# Designing an antibody Fv against a bacterial ribosomal RNA methyltransferase FtsJ domain-containing protein

Target sequence: MGNSGLFVQLPQAMDIDRHFVSRAGYKLQHALDTFGIGVTGKICADLGSSTGGFTDCLLQNGAARIYSIDTAYGQLDWHLRNDPRVVILERTNALHAVLPEKVSFVSCDVGWTTQRLILPAALSLLSVPGDVVSLLKPHYEIKKSPVSVVFAHTVLDQVIKQLADKGIRVKQAIPSPLAGQKGGNPEFLLWIPKS

Starting heavy and light chains, each numbered sequentially: VH: QVQLKESGPGLVAPSQSLSITCTVSGFSFTSYRLNWVRQPPEKGLEWLGMITSLGYTTYNSALKSRLSITKDNSKSQVFLKMNSLQTDDTARYYCAMFVADIRTEYWGQGTLVTVSA VL: NIMMTQSPSSLAVSAGEKVTMSCKSSQSLRLSFVESNYLAWYQQKPGQSPKLLIYWTDDRASGVPDRFTGSGSGTDFTLTINSVQTEDLAVYYCHQFLTTQTFGGGTKLEIK

Co-folded model of the target and the binder:
């Protein structure tokens, strides 16, 4: 591993003492902690909410309102569905979502969707200042699985460069604390501020 | 107002273990990182390790075999344990917490630990 | 560990003067093509705990005066104090957090 100095130190196996409706919640919490992004009192959007791991993480971190967006119907955990801070937008394509207000934080975990497609949509939802945290899955970017750690880093480099060519500046990127559940694929969390 | 206070043994004999407690007050459990840092007398800062709000830990690689960082959320406490102390482990030991919502890092006053026979 | 080298080790200036101090890392603190670098600056006044000044290379922490600016990329970083005040007497440390974390040896700033 000739580039081990290029990764943020990966989390070790750990005693996780906070509970989310899905593993995705732990990934977003790690990003909030590491990037130093607070969401207390903010209006947020969760693109690709699924069972609601990211939505749950935002709620537990004090978000005031969360637009939970998914193409599927009925996937959002019932506890989240009944929270008055959660606005449910099911059967909604994240790439074309229209909200009644701008948000100051967007999280992205949209299935089989590249960063080049989801980030412009996420940025269009943001007020200024605002932040996007997006989960990059290398195997979605190249449509091949499994992906080795070394090759995942190569994909990360290519994606960040392609985004920069389109004027989307990734401020920071970190490895996800958890690999992809179904294939063990490496994943990364990207931070894109809008200022 | 967030405050951190370290409490430790003061004087420790060589080969013994060190335990230091960082007590955090005035803080809610949202997003944070807590670092342990030491400073030998008249020398610079040395990072020891970190624990996050998830309980994820990382350690200084040179010291990792001797270090353990744990926490107890119910008591708002974070613990540093270091084994096999030697005289060159004499230092002021600090805990420091970065709190994302206010983009500020809080430091305790530090606790002096002297390793002497 | 990534080694951090600070220069000068000490300097003395008059109040109102501009001060620049250097921090060099043994390897790049820029991951991939990201915009910022894994570098922070700390201030430690005599008898006090360290205080975070700047993180992510150039982001000032809350309450830090705008006379403190950070810059640099890759392996070369700079802390600048545009008009030094008497309360700026301190040792200044750079700090990398790309891998495990390391501090530089410090630059001691004195007021003539």
């Amino acid at each position: 591993m000739g580039n081990s100095g290029l990764f943020v130190q990966l989390p070790q196996a750990m005693d996780i003492d906070r509970h989310f409706v899905s593993r995705a919640g732990y990934k977003l919490q790690h990003a909030l902690d590491t990037f130093g992004i607070g969401v207390t009192g903010k209006i947020c959007a969760d693109l690709g909410s699924s069972t609601g791991g990211f939505t749950d993480c935002l709620l537990q971190n004090g978000a005031a309102r969360i637009y939970s967006i998914d193409t599927a119907y009925g996937q959002l955990d019932w506890h989240l569905r009944n929270d008055p801070r959660v606005v449910i937008l099911e059967r909604t394509n994240a790439l074309h979502a229209v909200l009644p207000e701008k948000v100051s934080f967007v999280s992205c975990d949209v299935g089989w969707t590249t960063q080049r497609l989801i980030l412009p949509a996420a940025l269009s939802l943001l007020s200024v200042p605002g932040d996007v945290v997006s989960l990059l899955k290398p195997h979605y970017e190249i449509k091949k699985s499994p992906v080795s750690v070394v090759f995942a880093h190569t994909v990360l480099d290519q994606v960040i460069k392609q985004l920069a060519d389109k004027g989307i500046r990734v401020k920071q990127a970190i490895p996800s604390p958890l690999a992809g559940q179904k294939g063990g694929n490496p994943e990364f969390l990207l931070w894109i501020p809008k200022s | 107002q967030v405050q951190l206070k370290e409490s430790g043994p003061g004087l420790v004999a060589p080969s013994q273990s060190l335990s230091i407690t960082c007590t955090v007050s005035g803080f809610s459990f949202t997003s944070y990182r807590l670092n342990w840092v030491r400073q030998p007398p008249e020398k610079g800062l040395e990072w020891l390790g970190m624990i996050t709000s998830l309980g994820y830990t990382t350690y200084n690689s040179a010291l990792k075999s001797r270090l353990s960082i744990t926490k107890d959320n119910s008591k708002s406490q974070v613990f540093l344990k270091m084994n096999s102390l030697q005289t060159d482990d004499t230092a002021r030991y600090y805990c420091a917490m970065f709190v994302a919502d206010i983009r500020t890092e809080y430091w305790g006053q530090g606790t002096l630990v002297t390793v002497s026979a | 560990n990534i080694m951090m080298t600070q220069s000068p080790s000490s300097l003395a200036v008059s109040a109102g003067e501009k001060v620049t101090m250097s921090c060099k890392s043994s390897q790049s603190l820029r991951l991939s093509f990201v915009e910022s670098n894994y570098l922070a600056w700390y201030q430690q006044k005599p008898g006090q705990s360290p205080k975070l000044l700047i993180y992510w290379t150039d982001d000032r922490a809350s309450g830090v005066p705008d006379r403190f600016t950070g810059s640099g990329s890759g392996t070369d970083f700079t802390l600048t104090i545009n008009s030094v005040q008497t309360e700026d007497l301190a040792v200044y440390y750079c700090h990398q957090f790309l891998t495990t974390q390391t501090f530089g040896g410090g630059t001691k700033l004195e007021i003539k």

All structures and binding effects here are predictions, computed from modelled interfaces rather than measured.

## Design 1

What does heavy R33A + light L31Y + light W56Y do to the starting design, our first reference?

Result: This is a far poorer predicted binder, with no reliable pose. In the reference, heavy R33 hydrogen-bonds to the backbone of target D33 and T34, light L31 touches target L6, and light W56 rests against target F35, K171, Q172 and W191. Shrinking the arginine and tryptophan may remove important support.

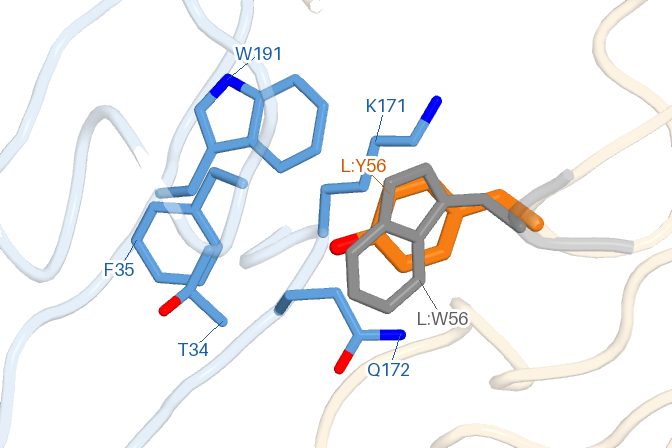
Light W56Y overlaid on the earlier pose near target F35, K171, Q172 and W191, with the old side chain gray, the new orange and target residues blue. In every panel, a dashed line is a polar contact in that particular model; the text goes by what most predictions agree on, which may be fewer bonds.

## Design 2

How does heavy L54I + light L98N + light T99Y fare?

Result: The predicted effect is strongly positive, making this the reference. In CDR-H2, heavy I54 keeps leucine's contacts with target Y26, Q29 and H30 but trades I16 for P177. Nearby, heavy T52 and S53 gain contacts with target D33, so the branched side chain may seat the loop better. Light 98 and 99 make at most glancing contact, though their contribution cannot be excluded.

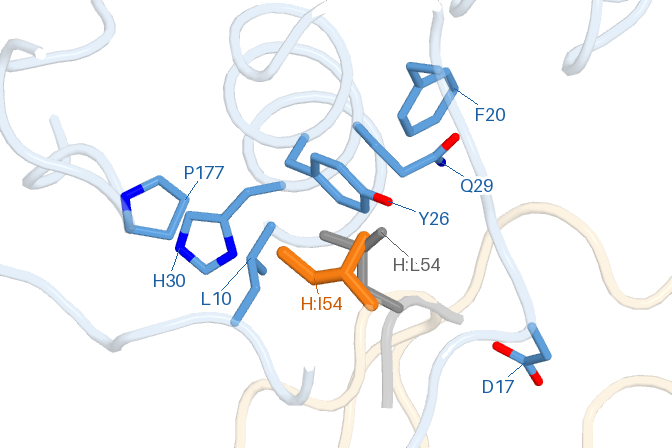
Heavy L54I beside target Y26, Q29, H30 and P177.

## Design 3

What follows from heavy Y32H + light S36Q?

Result: A much poorer predicted binder emerges, without a dependable pose. In the reference, heavy Y32 bonds through its backbone to target D33, and light S36 likewise to target K171 and Q172. New side chains could disturb these bonds by reshaping the loops.

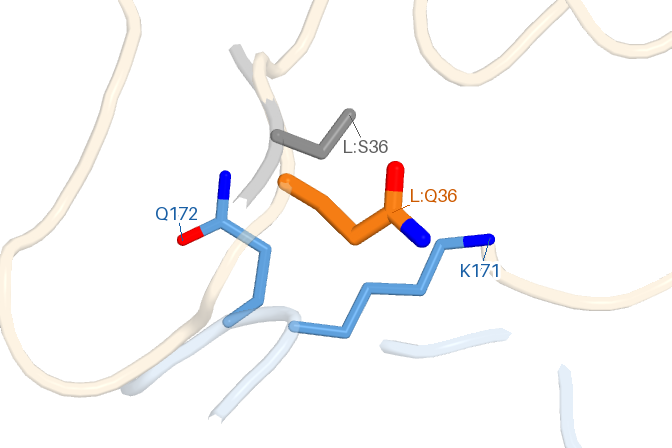
Light S36Q overlaid on the earlier pose by target K171 and Q172.

## Design 4

What happens with light L31Y + light V34A, both in CDR-L1?

Result: This is a better predicted binder and becomes the reference. Light L31 only grazed target D157, whereas tyrosine contacts target N3, H153, L156, A173, I174 and P175 and hydrogen-bonds to H153. Light A34 retains valine's contact with target Q172. A ring with a polar tip seems suited to this partly nonpolar patch, suggesting that design 1 suffered from its other substitutions.

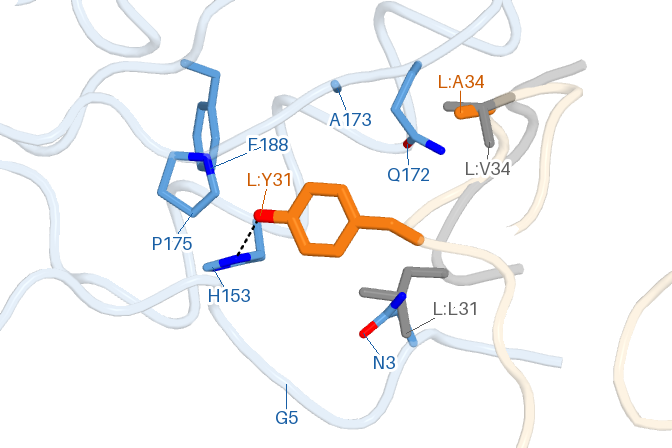
Light L31Y and V34A near target N3, H153, Q172, A173 and P175.

## Design 5

How does heavy L34I + light Y31L + light F33N compare?

Result: The predicted effect is strongly negative. Of the tyrosine's partners, light L31 keeps only target A173. Light N33 bonds to the backbone of target D157 and still touches I160, but loses phenylalanine's contact with K161. Heavy 34 stays off the interface, so removing the aromatic rings is the likelier cause.

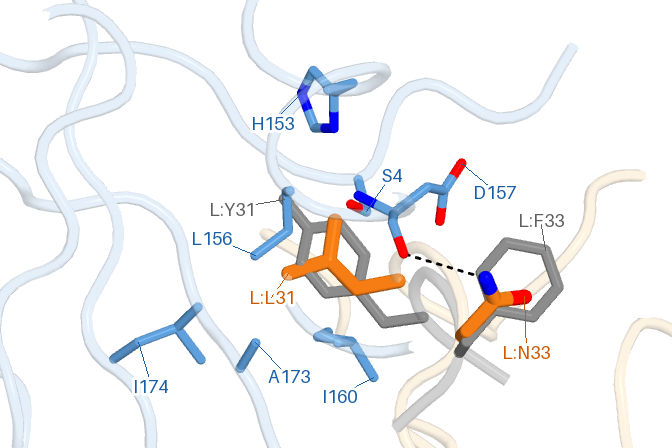
Light Y31L and F33N near target H153, L156, D157, I160 and A173.

## Design 6

What comes of heavy Y56L + light R30A + light S32D?

Result: It is a far poorer predicted binder, and the pose shifts. Heavy 56 leaves target Q9 and H30 for V149 and V150. Light 30 loses its backbone bond to target N3, and light 32 its contacts with target L156 and D157. Aspartate may be repelled by D157, to which serine was hydrogen-bonded.

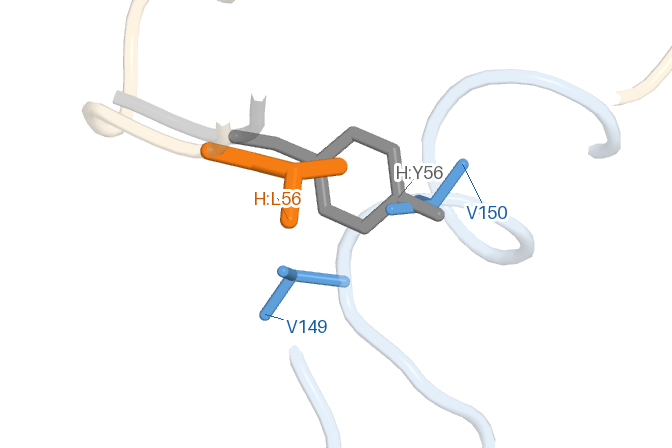
Heavy Y56L by target V149 and V150, with the old binder overlaid on the new pose.

## Design 7

What is the effect of heavy F98T + light L29F?

Result: The predicted effect is sharply negative, and the pose is uncertain. In the reference, heavy F98 of CDR-H3 lies against target G36, while light L29 only brushes target N3. Threonine may be too small to cover the glycine, or either substitution may distort its loop.

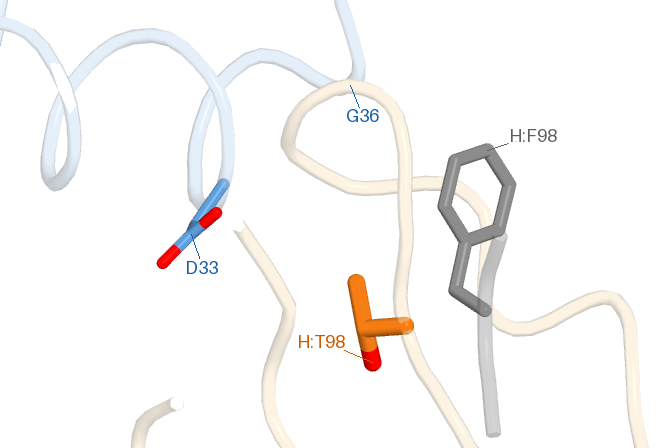
Heavy F98T overlaid on the earlier pose near target D33 and G36.

## Design 8

Where does heavy T30H + heavy I54Y + light N98L lead?

Result: The predicted effect is roughly neutral, so the reference stays. Heavy Y54 keeps target Y26, Q29 and H30, adding a hydrogen bond to H30 but losing M14. Heavy H30 gives up threonine's bonds to target Q29 and N61 for one to the Q60 backbone. Light L98 reaches target L6. Gains and losses may cancel.

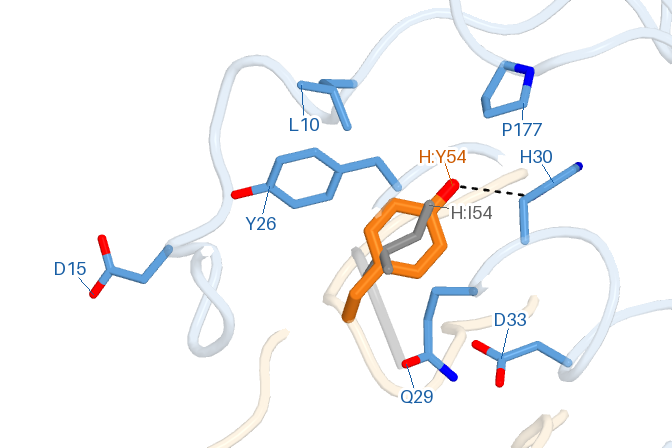
Heavy I54Y beside target Y26, Q29 and H30.

## Design 9

How does heavy Y32K + light A34L perform?

Result: This far poorer predicted binder has no trustworthy pose. Heavy 32, whose backbone bonds to target D33 in the reference, loses its ring, as it does its tyrosine in design 3. Light 34 grows larger beside target Q172 and could crowd it. Either might be responsible.

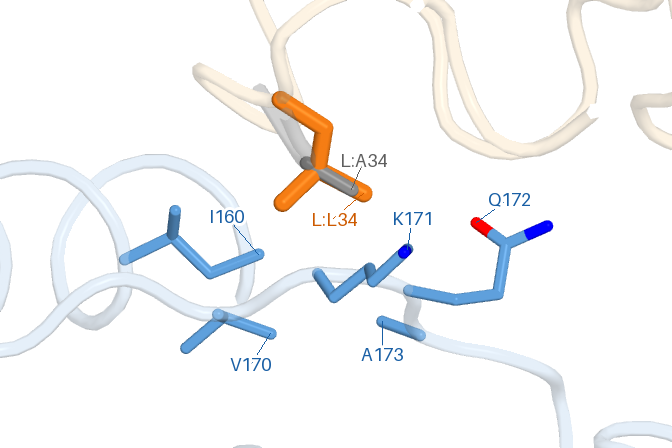
Light A34L near target V170, K171, Q172 and A173.

## Design 10

What does light S28Y + light Y31W + light Y99L bring?

Result: The predicted effect is negative. Light W31 reaches target I160, F188 and the A173 backbone but lacks the hydrogen bond to H153. Light S32 also loses target L156 and D157, perhaps displaced by the larger ring. Light 99 trades target F7 for P175, and light 28 makes no lasting contact.

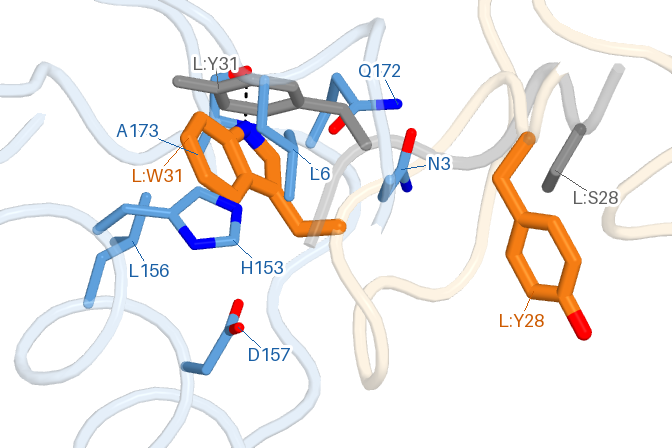
Light Y31W and S28Y, with target H153, L156, D157 and A173.

## Design 11

What about heavy Y56I + heavy T58S + heavy I102T + light Y38F?

Result: A better predicted binder, it becomes the reference. Heavy I56 gives up tyrosine's bond to the target Q9 backbone, keeps H30 and gains nonpolar V8, L10 and P177. Light F38 loses the bond to the target A173 backbone, keeps Q172 and gains L6. Heavy 58 and 102 have no stable contacts. Added hydrophobic contact plausibly outweighs the lost bonds, although leucine at heavy 56, with different companions, misses this patch in design 6.

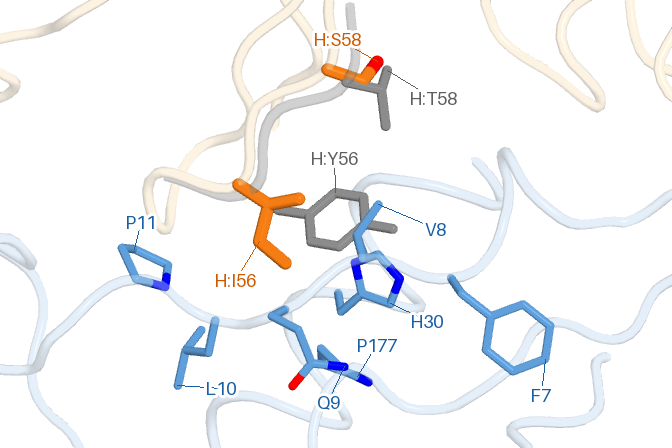
Heavy Y56I and T58S near target V8, Q9, L10, H30 and P177.

## Design 12

How does heavy S31V + heavy F98W turn out?

Result: It is a poorer predicted binder. Without serine's hydroxyl, heavy V31 loses the hydrogen bond to target D33, and neighboring heavy T30 loses its backbone bonds to target R18 and Q29. Heavy W98 still covers target G36, so the weakened CDR-H1 network is the likelier explanation.

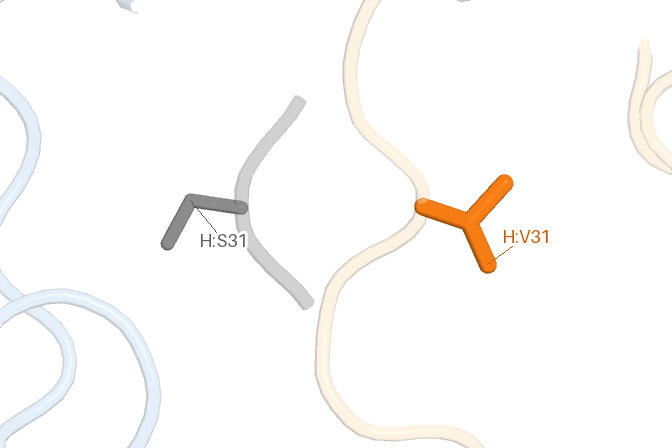
Heavy S31V, with the old binder overlaid on the new pose and no target residue close enough to draw.

## Design 13

What follows from heavy I56Y + light Y31R + light F38Y + light Y99T?

Result: The predicted effect is heavily negative, leaving no credible pose. Heavy 56, light 38 and light 99 revert to residues that earlier references accommodate. Suspicion therefore falls on light R31, which puts a charge where tyrosine lay against target L6, L156 and I174.

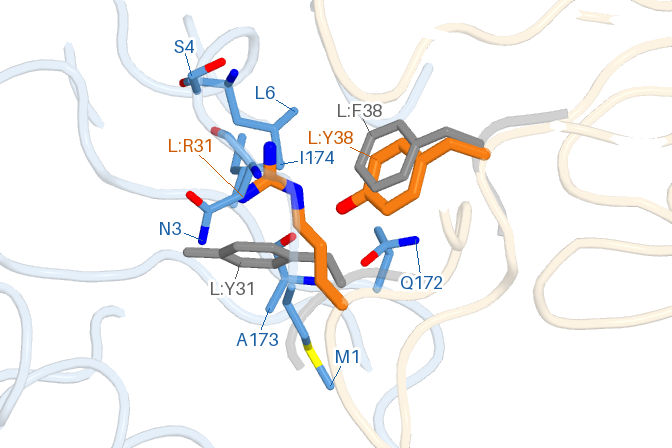
Light Y31R and F38Y overlaid on the earlier pose near target N3, L6, Q172, A173 and I174.

## Design 14

What does heavy S53A + heavy I56V + light A34P do?

Result: This is a much poorer predicted binder, and its placement is unreliable. Heavy A53 lacks the hydroxyl that bonded to target Q29 and D33. Heavy V56 offers less surface to target V8 and L10, and proline may bend the light-chain loop beside target Q172. Any of these could contribute.

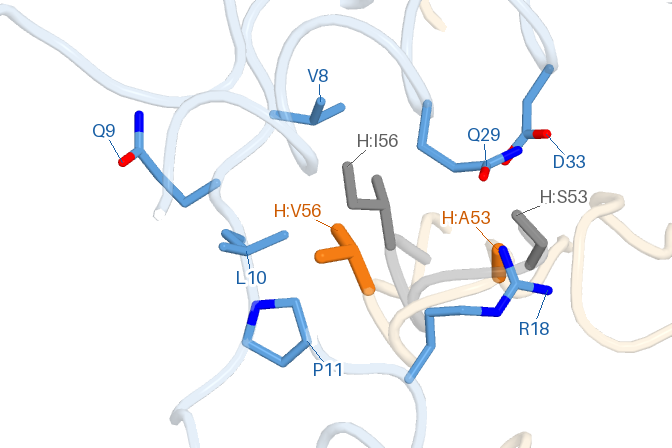
Heavy I56V and S53A overlaid on the earlier pose near target V8, L10, Q29 and D33.

## Design 15

How does heavy R33K + light F38A fare?

Result: The predicted effect is negative. Heavy K33 only skims target D33 and T34 and loses arginine's bond to the D33 backbone, suggesting that positive charge alone is insufficient. Light A38 loses target L6 and scarcely reaches Q172.

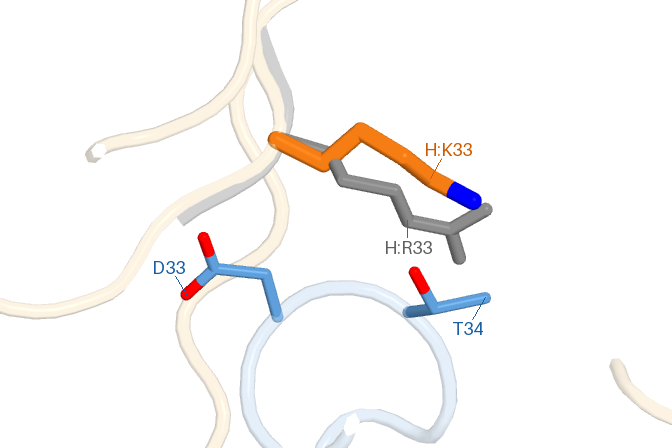
Heavy R33K beside target D33 and T34.

## What the predictions favor

Design 11 is best overall, a far better predicted binder than the start, with a confidently modelled interface. It carries heavy L54I + Y56I + T58S + I102T and light L31Y + V34A + Y38F + L98N + T99Y.

Final sequences: VH: QVQLKESGPGLVAPSQSLSITCTVSGFSFTSYRLNWVRQPPEKGLEWLGMITSIGITSYNSALKSRLSITKDNSKSQVFLKMNSLQTDDTARYYCAMFVADTRTEYWGQGTLVTVSA VL: NIMMTQSPSSLAVSAGEKVTMSCKSSQSLRYSFAESNFLAWYQQKPGQSPKLLIYWTDDRASGVPDRFTGSGSGTDFTLTINSVQTEDLAVYYCHQFNYTQTFGGGTKLEIK

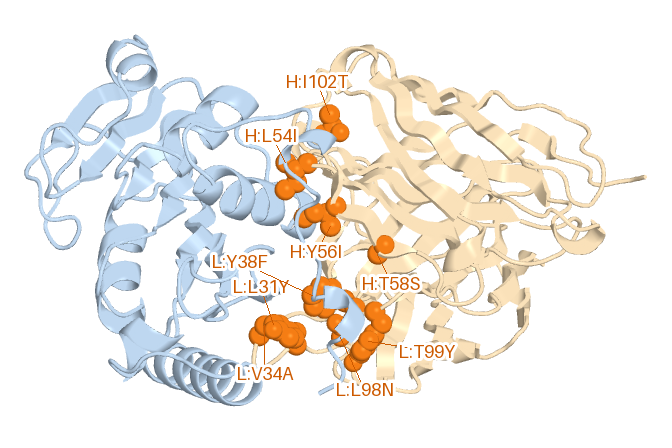
The final complex, with the target pale blue, the binder pale orange and side chains changed from the start as orange spheres.

Because substitutions come in groups, individual preferences are inferences. Around target Q29, D33 and T34, the predictions favor hydrogen-bond donors at heavy S31, R33 and S53, with heavy Y32 retained. Isoleucines at heavy 54 and 56 suit the surface around target L10, H30 and P177, and heavy F98 covers target G36.

The light chain's favored residues are Y31 against target H153 and L156, S32 beside target D157, F33 against target I160 and K161, and F38 and W56 around target Q172. Small side chains at light 34 and 36 accompany backbone pairing with target V170 and K171.

The predictions argue against charge at light 31 or 32, bulk or proline at light 34, shrinking the interface's aromatic rings to small side chains, and removing the hydrogen bonds to target D33.